The target was the bacterial phosphocarrier protein HPr: MVSRIIEITNKSGLHVRPAARLSKAAEHCSSKVEIVYEGTVINAKSLLNIVSKAIAKGTEVELRCTGTNEEEDLEYMAEAFQNLE

The starting binder was this nanobody: QVQLQESGGGLVQAGGSLRLSCAASRSSSVIREMNWYRQPPGMQRELVATIRSKRNIKYADSVKGRFTISRDRARNTVYLQMNSLKPEDTGVYYCNARVLNLDTGEYEDYWGQGTQVTVSS

The site was a mostly helical face of HPr. On one side lay Arg21, Lys24, Ala25 and His28. On the other ran an acidic stretch, including Glu71, Glu72, Glu75 and Glu79, with Tyr76 and Ala80 offering nonpolar surface and Asn83 in the loop beyond. The nanobody met this face with all three CDR loops and two framework arginines.

All the structures and binding effects here came from evaluating computer models, and none was measured. Every replacement was in the binder, numbered sequentially along its chain rather than by an antibody scheme.

## Candidate 1: positions 28 and 55

With Ser28→Thr and Arg55→Lys, predicted binding went up. In CDR1, serine had only grazed the target's Arg21 and Asn83, whereas threonine, one methyl larger, packed against Arg21. In CDR2, lysine preserved the salt bridge to target Glu71. Backbone hydrogen bonds also appeared from binder Ser29 to target Asn83 and binder Lys54 to target Glu75. Neither replacement could be credited alone, and the pair became the current lead.

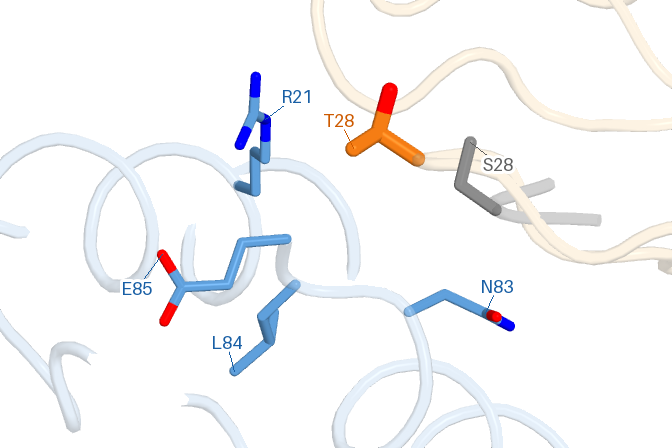
Ser28→Thr is shown near target Arg21, Asn83, Leu84 and Glu85, with the old side chain gray, the new one orange and target residues blue. Dashes in these pictures mark polar contacts in a single prediction; a bond that most other predictions lack is treated as absent in the text.

## Candidate 2: positions 29, 100 and 103

Ser29→Leu, Leu100→Tyr and Asp103→Trp were evaluated together, and hurt predicted binding badly. No reliable pose emerged, leaving only the old contacts to reason from. In CDR3, Leu100 had rested on the target's His28 and Tyr76, and Asp103 had paired with its Arg21. Tryptophan could not supply that charge, and all three larger side chains may have caused crowding.

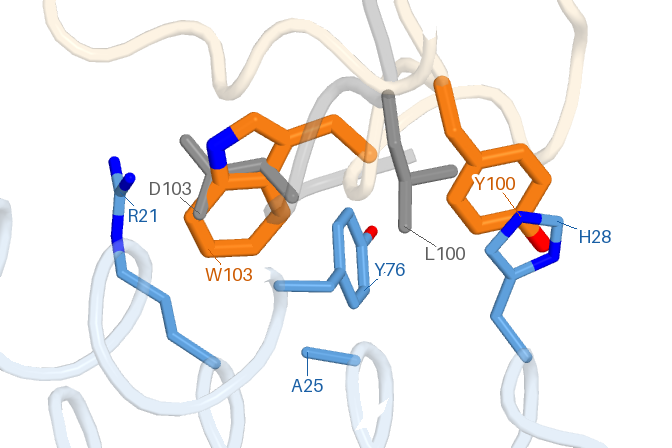
Leu100→Tyr and Asp103→Trp are shown with target Arg21, Ala25, His28 and Tyr76.

## Candidate 3: positions 29 and 31

What happened with Ser29→Gln and Ile31→Phe was that predicted binding fell. Gln29 merely brushed target Asn83, losing the backbone hydrogen bond, and Phe31 gave up isoleucine's faint contact with target Glu79. The binder's Lys54 also lost its hydrogen bond. Extra bulk may have shifted CDR1 without buying any new packing.

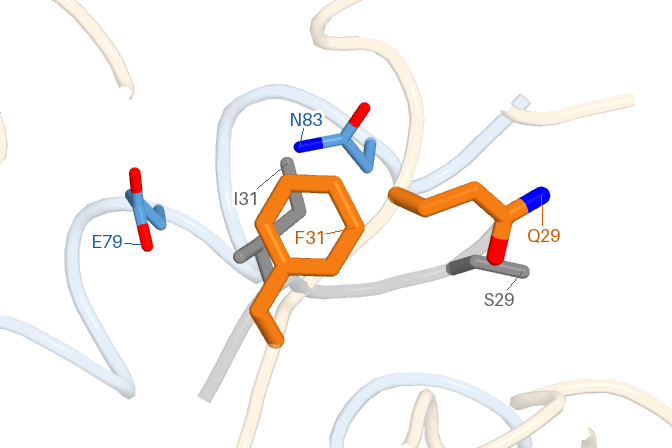
Ser29→Gln and Ile31→Phe are shown with target Glu79 and Asn83.

## Candidate 4: positions 26 and 102

Arg26→Leu with Leu102→Ile was worth a look because it sharply impaired predicted binding. Arg26 had been peripheral, near the target's Gln82 and Asn83, while Leu102 had packed against its Arg21 and Ala25. Isoleucine branches closer to the backbone and might have fitted there less well, but without a dependable model the cause stayed open.

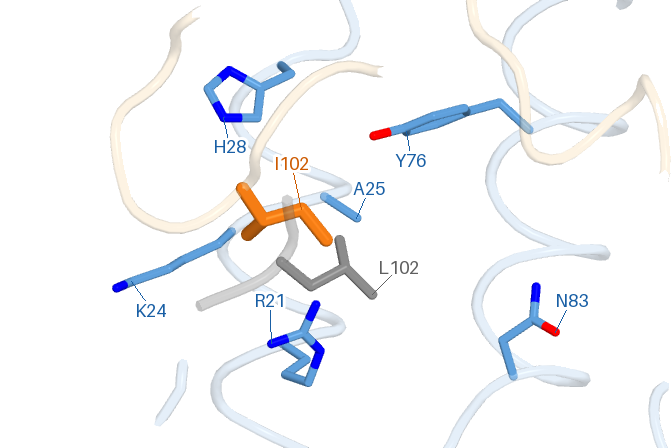
Leu102→Ile is shown with target Arg21, Lys24, Ala25, His28, Tyr76 and Asn83.

## Candidate 5: positions 28 and 100

With Thr28→Gly and Leu100→Phe, predicted binding went down. Glycine traded packing on target Arg21 for a backbone hydrogen bond. Phenylalanine kept target His28 but touched Lys24 in place of Tyr76. The binder's Val30 and Arg32 gained some packing, yet its Ser29, Arg32 and Lys54 all lost hydrogen bonds. Leucine may have been better shaped to span the two target rings.

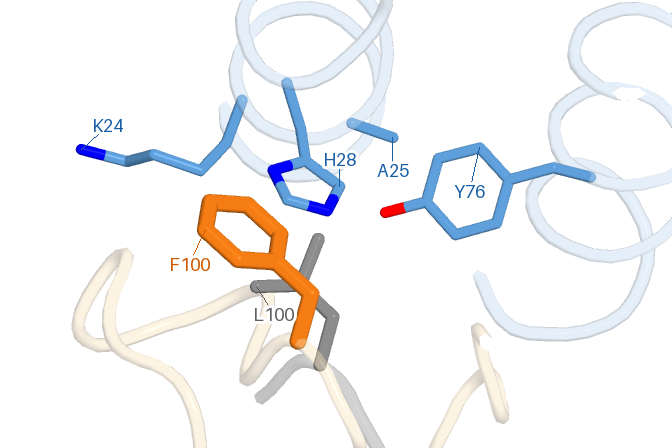
Leu100→Phe is shown with target Lys24, Ala25, His28 and Tyr76.

## Candidate 6: positions 26 and 31

Arg26→Gly and Ile31→Val were evaluated next, and hurt predicted binding. Position 26 lost its marginal contacts, while valine skimmed target Glu79 just as isoleucine had. The binder's CDR3 gained contacts with target Asn83 and Lys24, and its Lys54 lost the bond to target Glu75. These mixed changes did not clearly explain the decline.

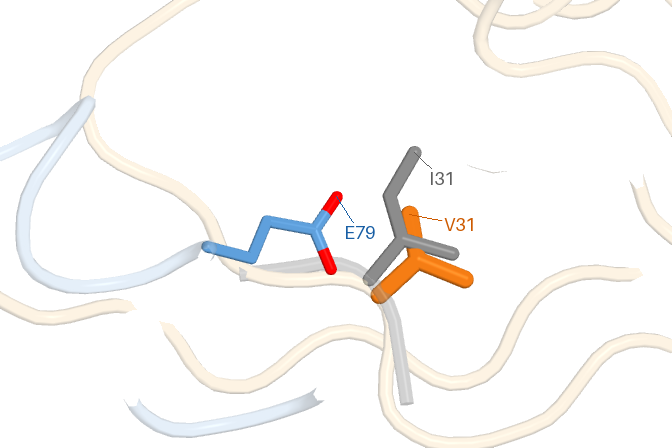
Ile31→Val is shown beside target Glu79.

## Candidate 7: positions 55 and 105

Under Lys55→Arg and Gly105→His, predicted binding dropped steeply, and the binder could not be placed with confidence. Arginine at 55 had already paired with target Glu71 in the starting design, so suspicion fell on position 105. That CDR3 glycine had hydrogen-bonded through its backbone to target His28, a close approach that a side chain could obstruct.

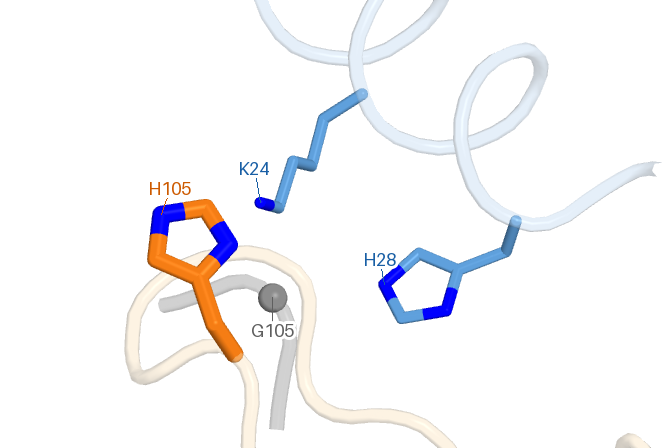
Gly105→His is shown with target Lys24 and His28.

## Candidate 8: positions 100, 103 and 105

Leu100→Arg, Asp103→Gln and Gly105→Trp together severely impaired predicted binding, leaving no trustworthy pose. They put a charge where leucine had met the target's His28 and Tyr76, neutralized the partner of its Arg21, and swapped glycine for the largest side chain. Any of these could have unseated CDR3.

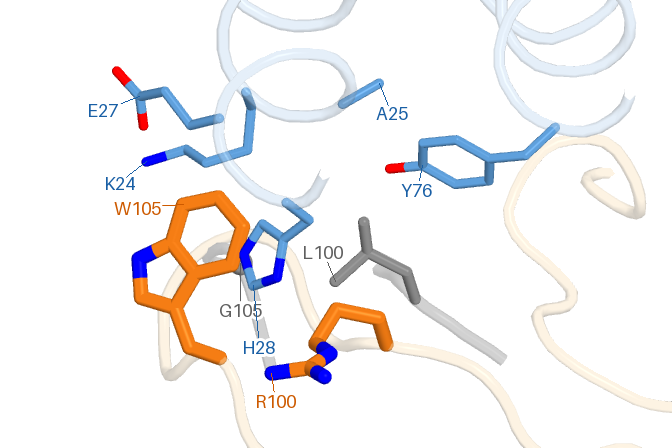
Gly105→Trp and Leu100→Arg are laid onto the earlier design's pose, with target Lys24, Ala25, Glu27, His28 and Tyr76.

## Candidate 9: positions 31, 105 and 107

With Ile31→Leu, Gly105→Gln and Tyr107→Asn, predicted binding went far down, and the modelled placement was uncertain. Ile31 had hardly reached the target, but Gly105 and Tyr107 had both engaged its His28. Losing the glycine and the aromatic ring together plausibly undermined that shared grip.

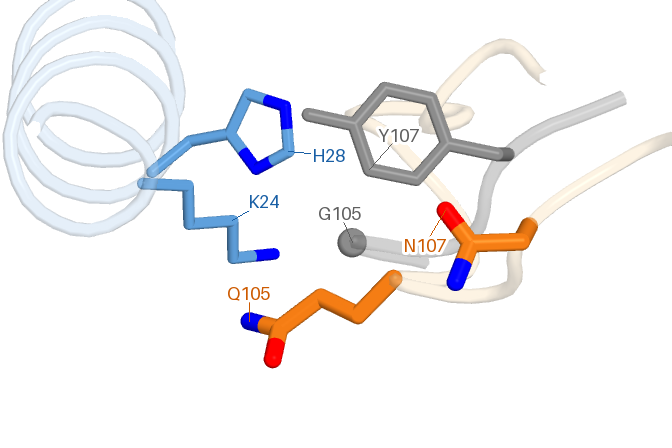
Gly105→Gln and Tyr107→Asn are shown with target Lys24 and His28.

## Candidate 10: positions 30 and 102

Val30→Phe and Leu102→Gln were evaluated as a pair, and did heavy damage to predicted binding. Val30 had nestled against the target's Tyr76, Glu79 and Ala80, where a ring may have been too large. Glutamine made the residue facing target Arg21 and Ala25 polar. No convincing pose was available to test either explanation.

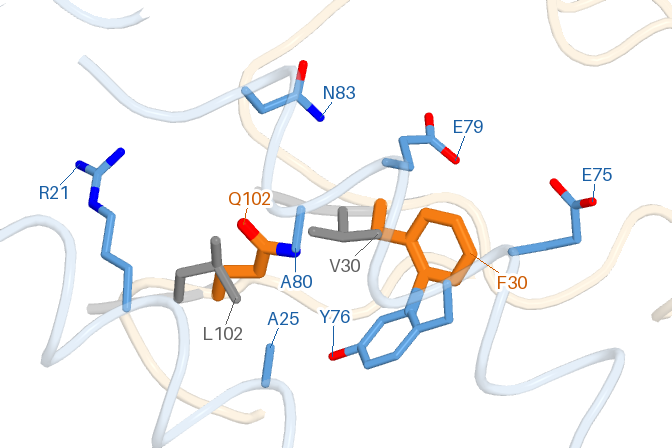
Val30→Phe and Leu102→Gln are shown with target Arg21, Ala25, Glu75, Tyr76, Glu79, Ala80 and Asn83.

## Candidate 11: positions 29 and 52

What followed Ser29→Thr and Arg52→Trp was a large fall in predicted binding, with no settled pose. Threonine was a modest change at the residue whose backbone had bonded to target Asn83. Tryptophan was more drastic, putting a rigid, neutral ring system where a flexible CDR2 arginine had formed a salt bridge with target Glu72.

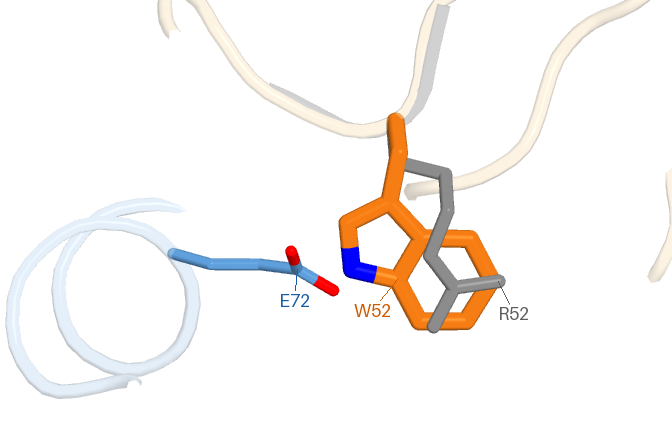
Arg52→Trp is laid onto the earlier design's pose beside target Glu72.

## Candidate 12: positions 28, 53 and 102

The combination of Thr28→Ser, Ser53→Leu and Leu102→Phe greatly impaired predicted binding and gave no credible complex. Serine at 28 only restored the starting residue. The likelier problems were a greasy leucine where small, polar Ser53 had touched target Glu72, or a ring where Leu102 had fitted against target Arg21 and Ala25.

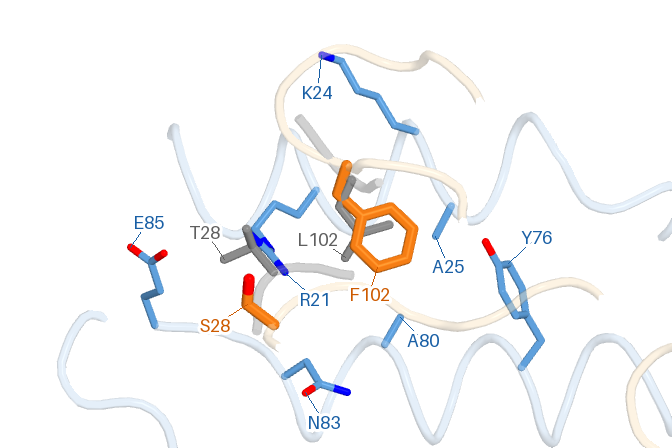
Leu102→Phe and Thr28→Ser are shown with target Arg21, Lys24, Ala25, Tyr76, Ala80, Asn83 and Glu85.

## Candidate 13: positions 29 and 58

With Ser29→Thr and Lys58→Asn, predicted binding went up. Thr29 retained the backbone hydrogen bond to target Asn83, and position 58 in CDR2 made no steady target contact before or after, so the contacts did not explain the gain. The result did point to tryptophan as the likelier difficulty in candidate 11. This became the current lead, carrying both replacements forward.

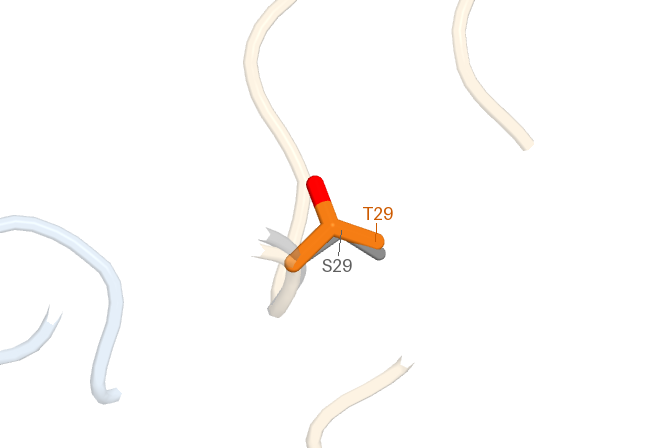
Ser29→Thr is shown with no target residue close enough to be drawn.

## Candidate 14: positions 32 and 52

Arg32→Tyr and Arg52→Lys were evaluated on that lead, and hurt predicted binding severely. Arg32 had lain against target Tyr76, and in the starting design had also paired with target Asp73. Tyrosine removed its charge and flexibility, while lysine kept a positive charge at the position facing target Glu72. The pose was too uncertain to separate their effects.

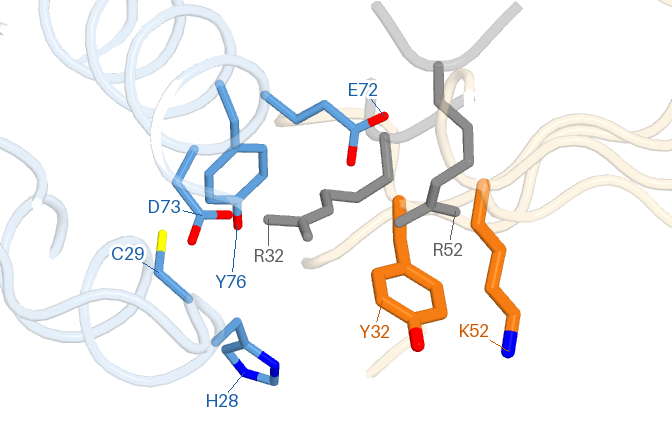
Arg32→Tyr and Arg52→Lys are shown with target His28, Cys29, Glu72, Asp73 and Tyr76.

## Candidate 15: positions 28, 32 and 55

What happened with Thr28→Val, Arg32→Phe and Lys55→Thr was that predicted binding plunged. Valine still packed on target Arg21 but lost the contact Thr28 now made with target Glu85. Phe32 no longer held target Tyr76, and Thr55, short and neutral, lost the salt bridge to target Glu71. The binder's Thr29 and Lys54 also lost their backbone hydrogen bonds. Shedding two positive charges probably suited this acidic surface poorly.

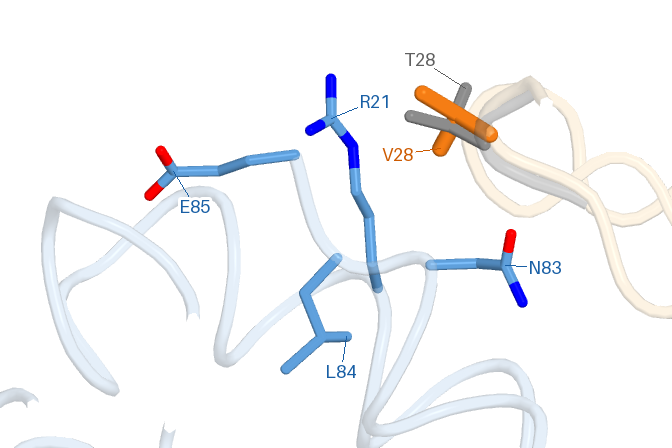
Thr28→Val is shown with target Arg21, Asn83, Leu84 and Glu85.

## Candidate 16: positions 28 and 55

Thr28→Lys with Lys55→Asp deserved a look because it strongly impaired predicted binding. Lys28 still packed on target Arg21 but brought two positive charges together. Asp55 exchanged a salt bridge for a negative charge near target Glu71 and Glu75. Binder Thr29 lost its hydrogen bond, and a new salt bridge from binder Arg26 to target Glu79 apparently could not offset the repulsion.

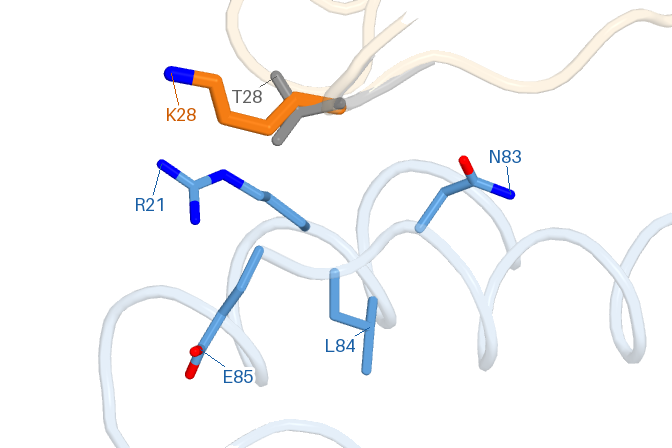
Thr28→Lys is shown with target Arg21, Asn83, Leu84 and Glu85.

## Candidate 17: positions 34, 52 and 98

With Met34→Phe, Arg52→Lys and Arg98→His, predicted binding went up. Position 34 in CDR1 and position 98 in CDR3 had no steady target contact before or after. Lys52 let go of target Glu72, and binder Lys54 lost its bond to target Glu75, so the contacts did not account for the improvement. The loops may have been better supported, though that was conjecture. Lysine's tolerance here made Arg32→Tyr the stronger suspect in candidate 14. All three replacements were kept.

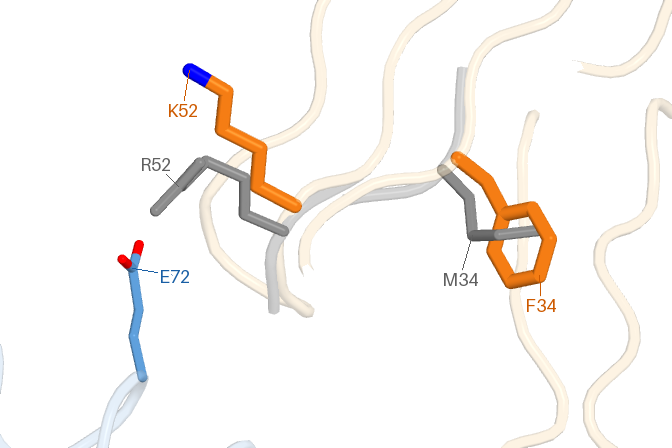
Arg52→Lys and Met34→Phe are shown with target Glu72.

## The resulting design and its lessons

Candidate 17 was the best overall, with a confidently modelled interface and far better predicted binding than the start. It carried Ser28→Thr, Ser29→Thr, Met34→Phe, Arg52→Lys, Arg55→Lys, Lys58→Asn and Arg98→His.

Its sequence was: QVQLQESGGGLVQAGGSLRLSCAASRSTTVIREFNWYRQPPGMQRELVATIKSKKNINYADSVKGRFTISRDRARNTVYLQMNSLKPEDTGVYYCNAHVLNLDTGEYEDYWGQGTQVTVSS

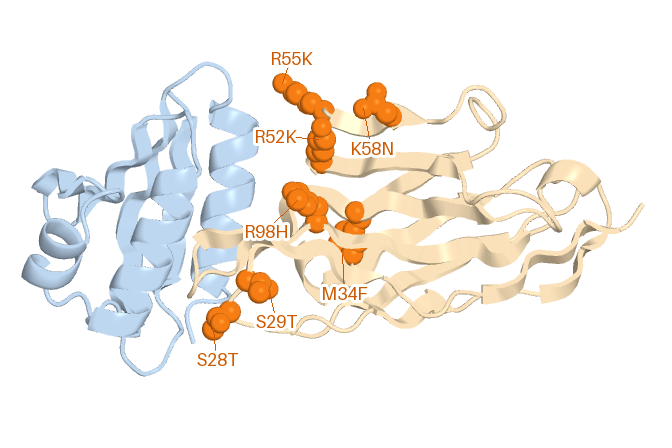
The whole final complex is shown with the target pale blue, the binder pale orange and side chains that differ from the start as orange spheres.

Because replacements always came in groups, the lessons for single positions were inferences. In CDR1, the predictions favored threonine at 28 against the target's Arg21 and Glu85, and compact residues at 29 and 31, whose backbones bonded to its Asn83 and Glu79 in the final model. They also favored a small hydrophobic Val30 on the target's Tyr76 and Ala80, with Arg32 alongside that tyrosine.

Along the acidic stretch, the predictions favored positive charge. Binder Lys55 paired with target Glu71, while framework Arg71 and Arg73, never varied, paired with target Glu79 and, for Arg73, Glu75 too. Small, polar Ser53 stayed against target Glu72, but a salt bridge from binder position 52 proved dispensable.

In CDR3, they favored the original contacts: Leu100 across the target's His28 and Tyr76, Leu102 on its Arg21 and Ala25, Asp103 opposite its Arg21, and Gly105 and Tyr107 at its His28. What they argued against was aromatic bulk at binder positions 30, 32, 52, 100 and 102, any of the side chains tried at 105, and like charges facing the target's Arg21 or its glutamates.